The target is an MmcQ/YjbR family DNA-binding protein from Alphaproteobacteria, or possibly one domain of it.

Target sequence: MIRFRVPEGTATRMTPAAIDRFCRSLRGATRVVQWEGVIVFKVGGKMFAMLPRDDDGSGRELWFKADDAYYDTMKNAPGFRPCPYLARAHWVAVAQPARLPVDQIRAYIRRAHAVIAARLPRKTQLALGFEPPPRQVRRPPRGFDRMR

Starting binder sequence: EEEEVDEDDLNAFMRSMASTMAREMFGDAADARALMASLSESPEFRRFARRLLRRKRRREREEEQ

Structure prediction before any mutation:
Amino acid sequence: MIRFRVPEGTATRMTPAAIDRFCRSLRGATRVVQWEGVIVFKVGGKMFAMLPRDDDGSGRELWFKADDAYYDTMKNAPGFRPCPYLARAHWVAVAQPARLPVDQIRAYIRRAHAVIAARLPRKTQLALGFEPPPRQVRRPPRGFDRMR
Amino acid sequence: EEEEVDEDDLNAFMRSMASTMAREMFGDAADARALMASLSESPEFRRFARRLLRRKRRREREEEQ
């Protein structure tokens, strides 16, 4: 009997539990509880997403690093806003991530992870198993090009 | 009723949060210092930190039973 593997991240909604599971599935990701119950997700010791604690029952927000290229658009999108205190770092907050398309939230988190990982020292990137930059031809064509 | 927090404890909690955020969000020391300064002067960040510290104190009392 052949069984298809169920892909990771098959949640039907990005609830706090689904976000937690998805963030932890990313390469080199760690989960730390900081600041009296804030769930913080890091890669190489740098934060890429958070689930701030919400004791009033309104539900946990999702805070994440926006790609700088999309920050201005993202911060104004429905259900998004500049992250409290962290707008200078181009973070955004999503008040009700479970109400948004799962693939959209996953894509934003995956991009947050990627942009933060790309800022890590190269040694750290390699230690975490990230692929090195595109291979460069170490042996350029002989000085032939300069003869032309 | 809201519990009072020691303002020195709040200042220390705020500094710890801001320092960690700055260090863990930026690789460049100048950018990290700028974020630290911004957070230290933010009344909104102070209110957020106070709310979190109150939760910590409430939880500590519950754990003492």

Every structure and outcome here is a computed prediction, and none has been measured in an experiment.

## Design 1: R55Y

The binder's Arg55 lies against the target's Glu36 and Arg53 and forms a salt bridge with Asp55. What does R55Y do?

Result: The substitution is predicted to impair binding. Tyrosine keeps only the Arg53 contact, and despite small gains nearby, a neutral ring probably suits these acidic neighbours less well.

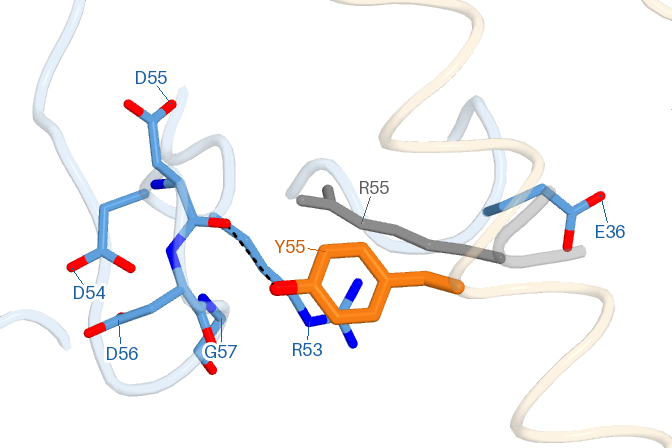
R55Y near the target's Glu36, Arg53 and Asp55, with the old side chain gray, the new one orange and target residues blue. Throughout, dashed lines are the polar contacts of just the one model drawn; the text counts only contacts that most of the models share.

## Design 2: M17W

Met17, in the binder's first helix, rests on the target's Trp35. How does the larger side chain of M17W fare?

Result: It comes out far behind in the prediction. Tryptophan reaches the target's Trp63, Tyr85 and Leu86 as well as Trp35, so lost contacts are not the explanation. Its rigid bulk may crowd a space that flexible methionine fits.

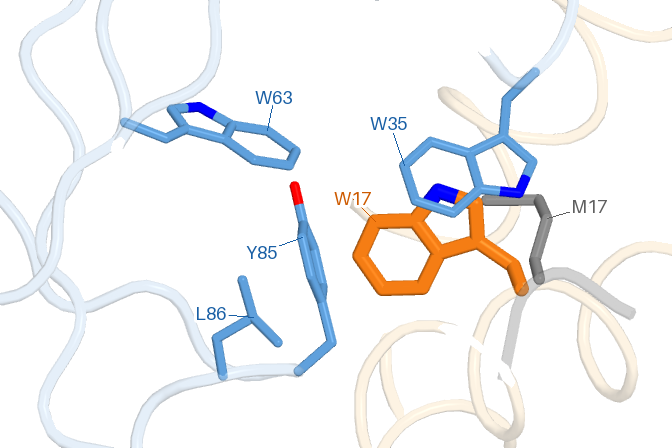
M17W with the target's Trp35, Trp63, Tyr85 and Leu86.

## Design 3: M25Y and F48V

The binder's Met25 nestles against the target's Met47, Leu86 and Trp91, while its Phe48 meets Tyr85. What happens with M25Y and F48V together?

Result: The pair is predicted to destabilize the complex severely, and the binder can no longer be placed reliably. Tyrosine may overfill one hydrophobic site and valine underfill the other, but their effects cannot be separated.

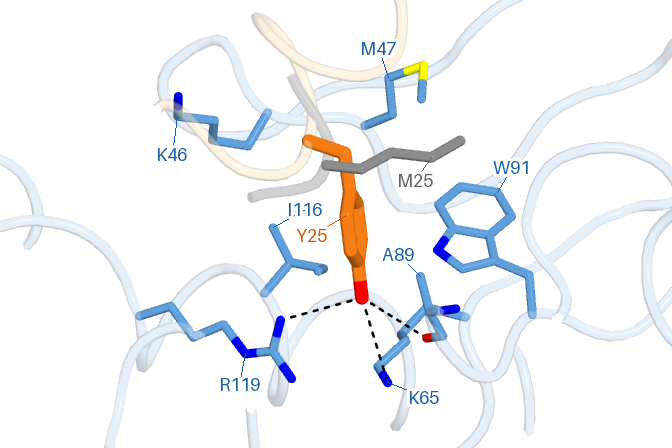
M25Y with target residues including Met47, Ala89 and Trp91.

## Design 4: K56Y

Lys56, in the binder's third helix, lies against the target's Glu36. How does K56Y compare?

Result: Predicted binding weakens. Tyrosine still touches Glu36, which suggests that lysine's positive charge matters beside this acidic residue.

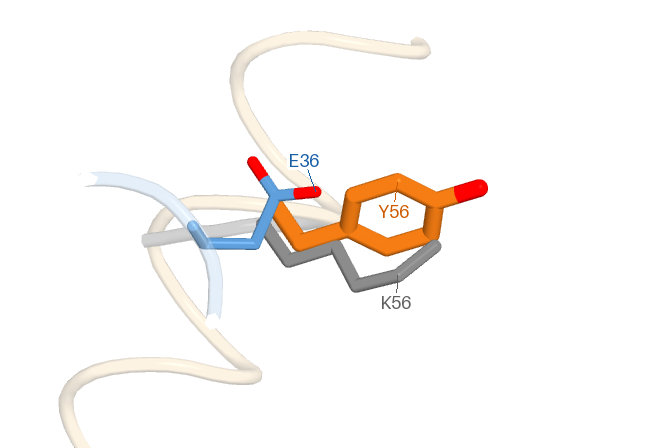
K56Y beside the target's Glu36.

## Design 5: F45H

The binder's Phe45 also leans on the target's Tyr85. What follows from the more polar ring of F45H?

Result: The change is predicted to be damaging, although histidine touches the target's Pro84 and Tyr85 and hydrogen-bonds with the latter. These polar contacts may not repay the loss of a hydrophobic ring.

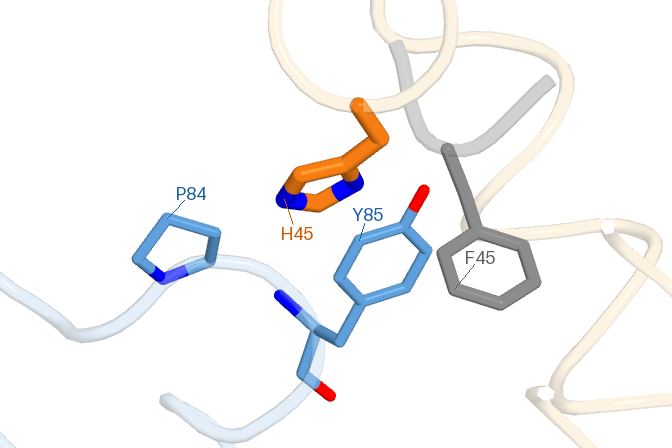
F45H with the target's Pro84 and Tyr85.

## Design 6: S38A

Ser38, in the binder's second helix, just grazes the target's Arg88. Does removing its hydroxyl with S38A matter?

Result: The substitution is predicted to be tolerated, with no clear gain, and is not kept. Alanine grazes Arg88 too, so the hydroxyl seems to contribute little.

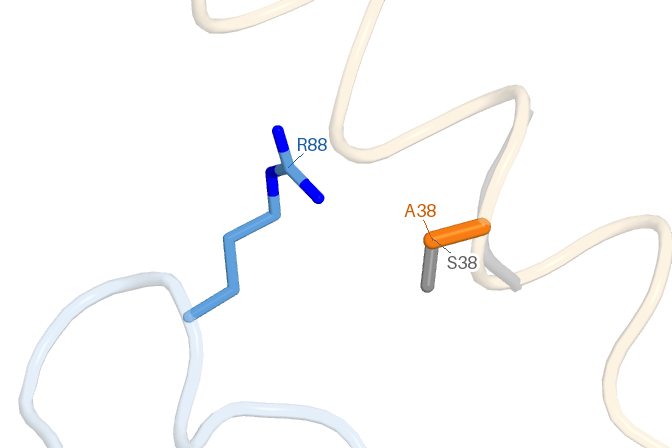
S38A near the target's Arg88.

## Design 7: L39W

The binder's Leu39 sits against the target's Tyr85. What is the effect of L39W?

Result: This design falls behind in the prediction. Tryptophan keeps the contact and adds a hydrogen bond to the Tyr85 backbone, but may be too bulky for the cluster around that ring.

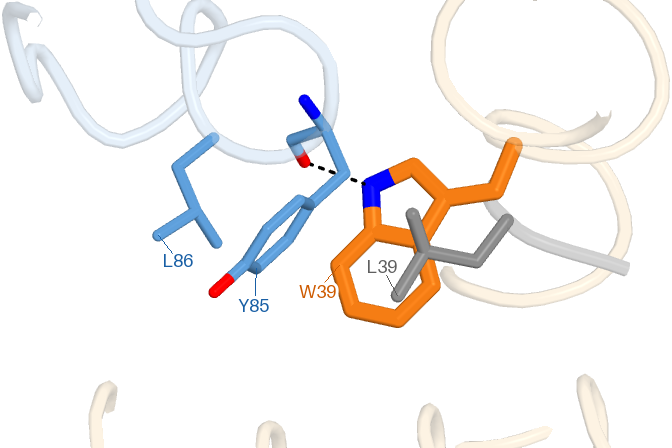
L39W with the target's Tyr85 and Leu86.

## Design 8: F48I

The binder's Phe48 touches the target's Tyr85 ring. What does F48I do on its own?

Result: It is predicted to weaken binding. Isoleucine makes no lasting contact with the target, probably because the shorter, branched side chain cannot reach Tyr85.

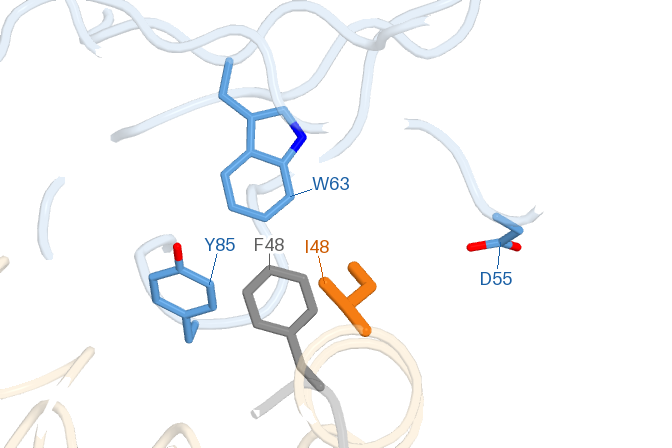
F48I with the target's Asp55, Trp63 and Tyr85.

## Design 9: L35W

The binder's Leu35 only brushes the target's Tyr85, Leu86 and Arg88. How does L35W change things?

Result: Predicted binding is about the same, and the starting binder remains the best design so far. The new ring settles on Leu86, but the binder's Thr20 and Met25 lose contact with the target's Trp35 and Trp91, respectively, so gains and losses may cancel.

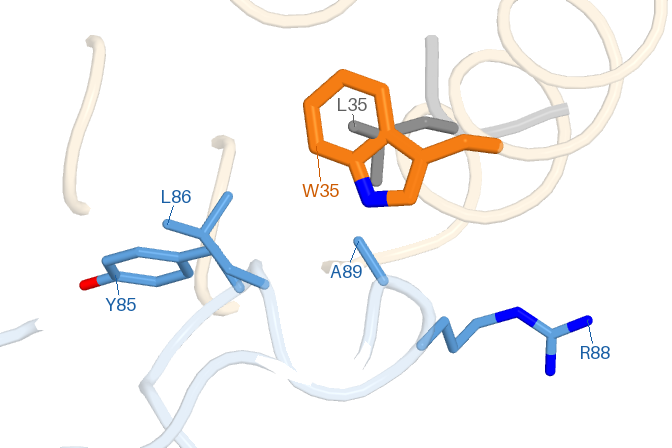
L35W with the target's Tyr85, Leu86, Arg88 and Ala89.

## Design 10: E24Q

The binder's Glu24 forms a salt bridge with the target's Lys42 and lies against Met47, their backbones hydrogen-bonded. What happens when E24Q removes the charge?

Result: The substitution is predicted to improve binding and is carried forward. Glutamine keeps the Met47 contacts and hydrogen-bonds to the target's Gln34 and Lys42, while the binder's Met21 gains a contact with Leu86. An amide can both donate and accept hydrogen bonds, and probably costs less to bury than a carboxylate.

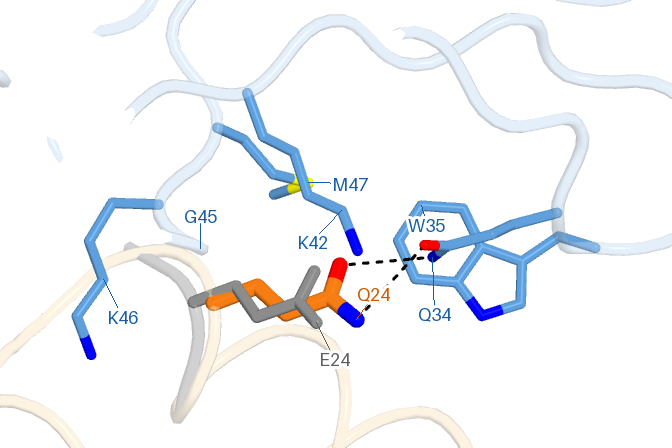
E24Q with target residues including Gln34, Lys42 and Met47.

## Design 11: F48I and R51F

In the best design so far, Phe48 meets the target's Tyr85 and Arg51 forms a salt bridge with its Asp55. How do F48I and R51F fare together?

Result: They are predicted to impair binding heavily, leaving no trustworthy model of the complex. F48I was already unfavorable alone, and losing the salt bridge may compound it.

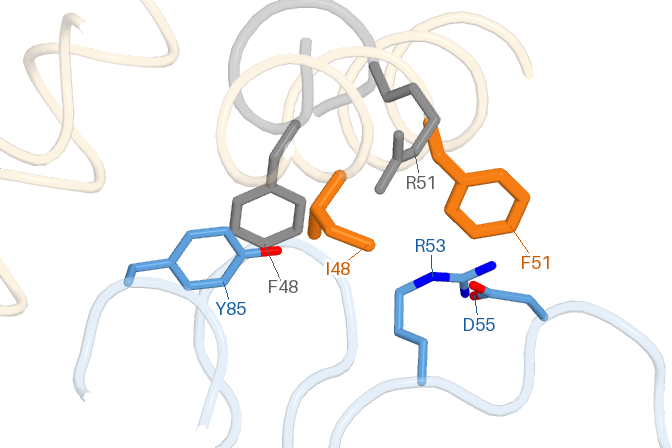
R51F and F48I with the target's Arg53, Asp55 and Tyr85.

## Design 12: G27Q

Gly27, in the loop after the binder's first helix, scarcely reaches the target's Lys46. What does adding a side chain with G27Q do?

Result: The design comes out ahead in the prediction and becomes the best design so far. Glutamine rests against the target's Pro121, apparently extending the interface to a surface glycine cannot reach.

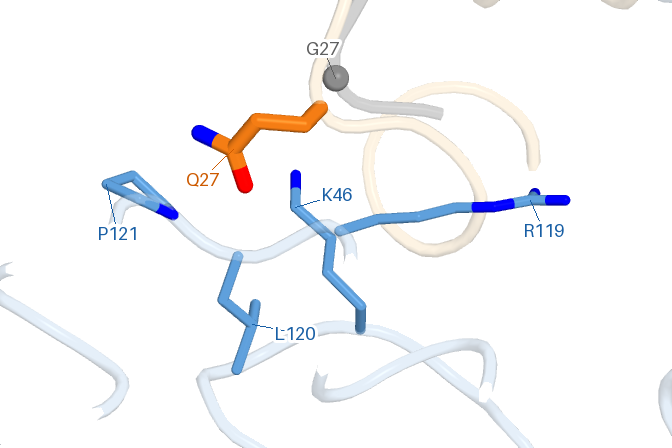
G27Q with the target's Lys46, Arg119, Leu120 and Pro121.

## Design 13: F26E

The binder's Phe26 covers the target's Ala89, and its backbone hydrogen-bonds to Lys46. How does F26E compare?

Result: It is predicted to destabilize the complex. Glutamate keeps the backbone bond and gains a salt bridge with the target's Arg119, but leaves Ala89. Hydrophobic cover seems worth more here than an ion pair.

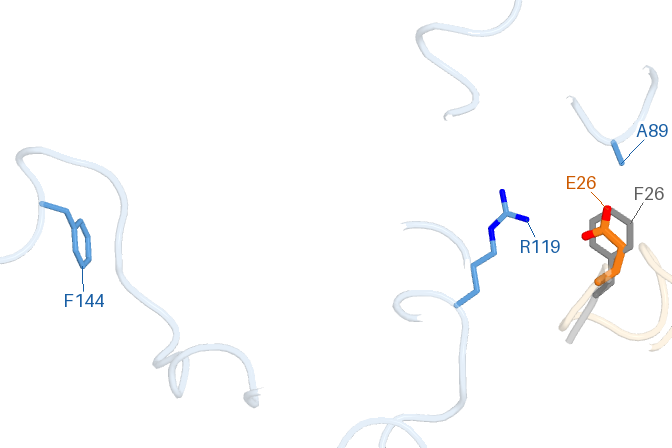
F26E with the target's Ala89, Arg119 and Phe144.

## Design 14: S19A

Ser19, in the binder's first helix, has no consistent contact with the target. Does S19A make a difference?

Result: The prediction is essentially unchanged, and serine stays. Alanine generally favors helices, but it makes no steady contact here either.

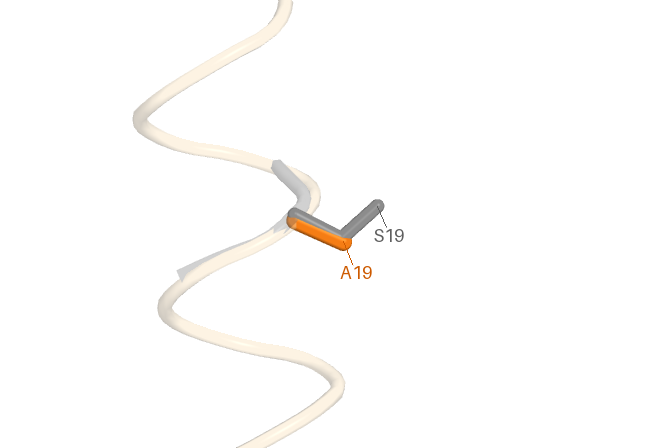
S19A, with no target residue close enough to be drawn.

## Design 15: R51Q

The binder's Arg51 pairs with the target's Asp55. What does the neutral amide of R51Q do?

Result: Binding is predicted to weaken. Glutamine hardly touches Asp55, and the binder's Arg55 also loses its contacts with Glu36 and Asp55. Positive charge at position 51 probably helps hold this helix against the acidic patch.

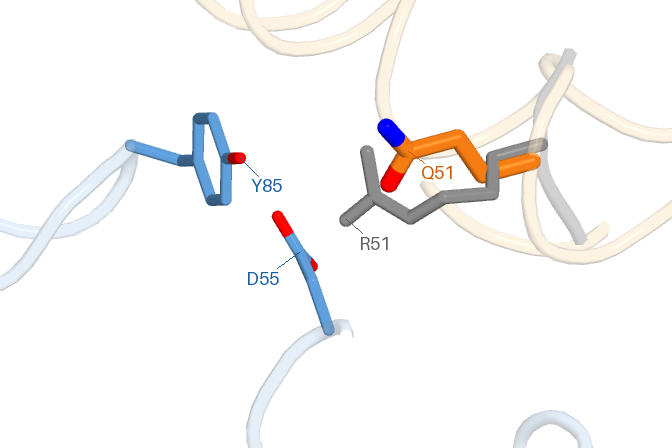
R51Q with the target's Asp55 and Tyr85.

## Design 16: F13Y

The binder's Phe13 makes no regular contact with the target. What comes of adding a hydroxyl with F13Y?

Result: The change is predicted to be neutral and is not adopted. Tyrosine only skims the target's Trp35 and Glu36, probably too lightly to matter.

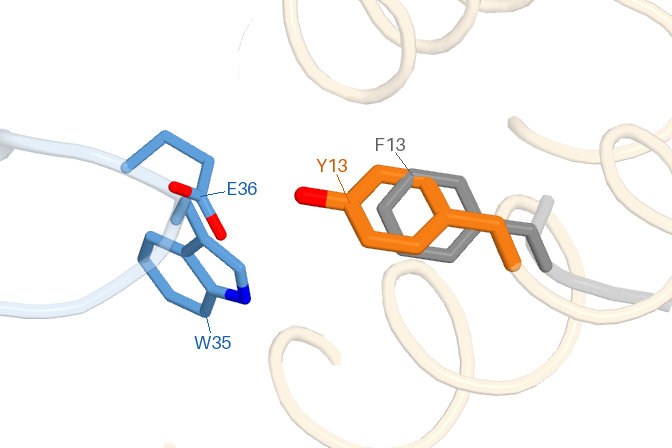
F13Y near the target's Trp35 and Glu36.

## Design 17: A29E and F48H

The binder's Ala29 has no steady target contact, whereas Phe48 lies on the target's Tyr85. What do A29E and F48H do together?

Result: The prediction puts the pair behind the best design so far. Glu29 finds no partner, His48 still touches Tyr85, and the binder's Arg55 loses contact with Arg53 and Asp55. A polar ring may suit Tyr85 less well, though neither substitution is tested alone.

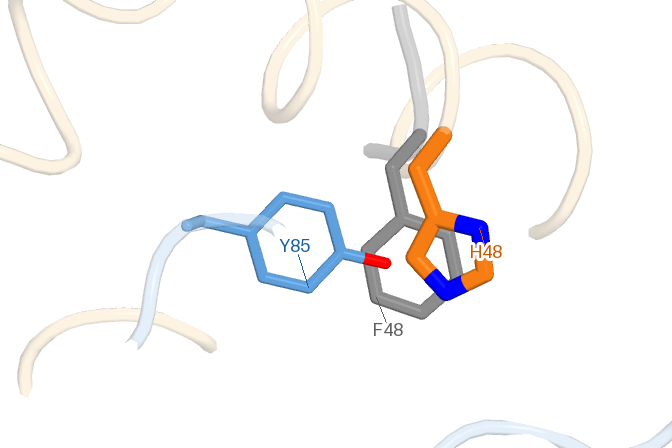
F48H beside the target's Tyr85.

## Design 18: M25I and L52V

The binder's Met25 contacts the target's Met47, Leu86 and Trp91, and its Leu52 contacts the target's Trp35. How do the branched side chains of M25I and L52V fare?

Result: Together they are predicted to strengthen binding, and both are kept. Ile25 retains all three partners, Val52 touches Glu36 as well as Trp35, and the binder's Gln27 now meets Lys46, although Arg55 loses its salt bridge. More compact side chains may let the surfaces fit more closely, but the credit cannot be assigned to either.

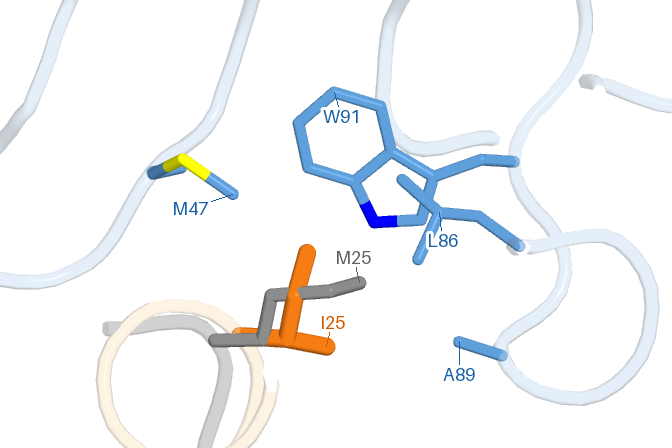
M25I with the target's Met47, Leu86, Ala89 and Trp91.

## What the target wants from a binder

The best design overall carries E24Q, M25I, G27Q and L52V. It comes out far ahead of the starting binder in the prediction, with a confidently modelled interface.

Final binder sequence: EEEEVDEDDLNAFMRSMASTMARQIFQDAADARALMASLSESPEFRRFARRVLRRKRRREREEEQ

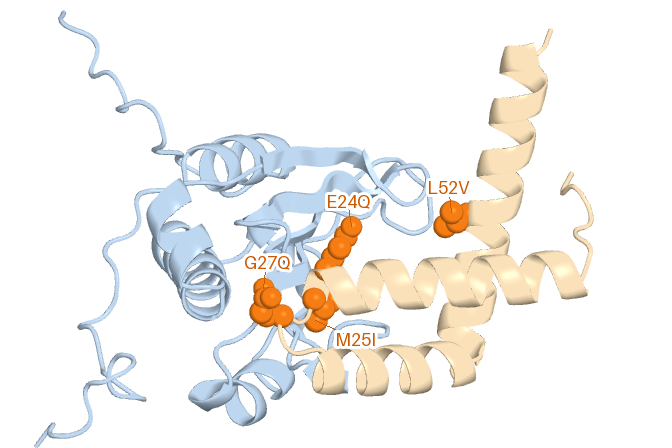
The final complex, with the target pale blue, the binder pale orange and the substituted side chains as orange spheres.

The predictions favor hydrophobic side chains of well-matched size at the center of the interface. The binder's Met17, Met21 and Val52 surround the target's Trp35, and Ile25 fits against Met47, Leu86 and Trp91. Leu39, Phe45 and Phe48 gather around the target's Tyr85, while Phe26 covers Ala89.

Among the polar contacts, they favor glutamine at binder position 24, hydrogen-bonded to the target's Gln34, and at 27, reaching Lys46 and Pro121. The backbone of binder residues 23, 24 and 26 bonds to the target's Lys46 and Met47. Along the third helix, they favor positive charge at 51, 55 and 56, facing the target's Glu36 and Asp55, where Arg59 also pairs with Glu36.

The predictions disfavor tryptophan at binder positions 17 and 39, histidine at 45, glutamate at 26, isoleucine at 48, and neutral replacements for the basic residues at 51, 55 and 56. An added contact, hydrogen bond or salt bridge is not enough for a predicted gain when the side chain's size or polarity seems mismatched to its site.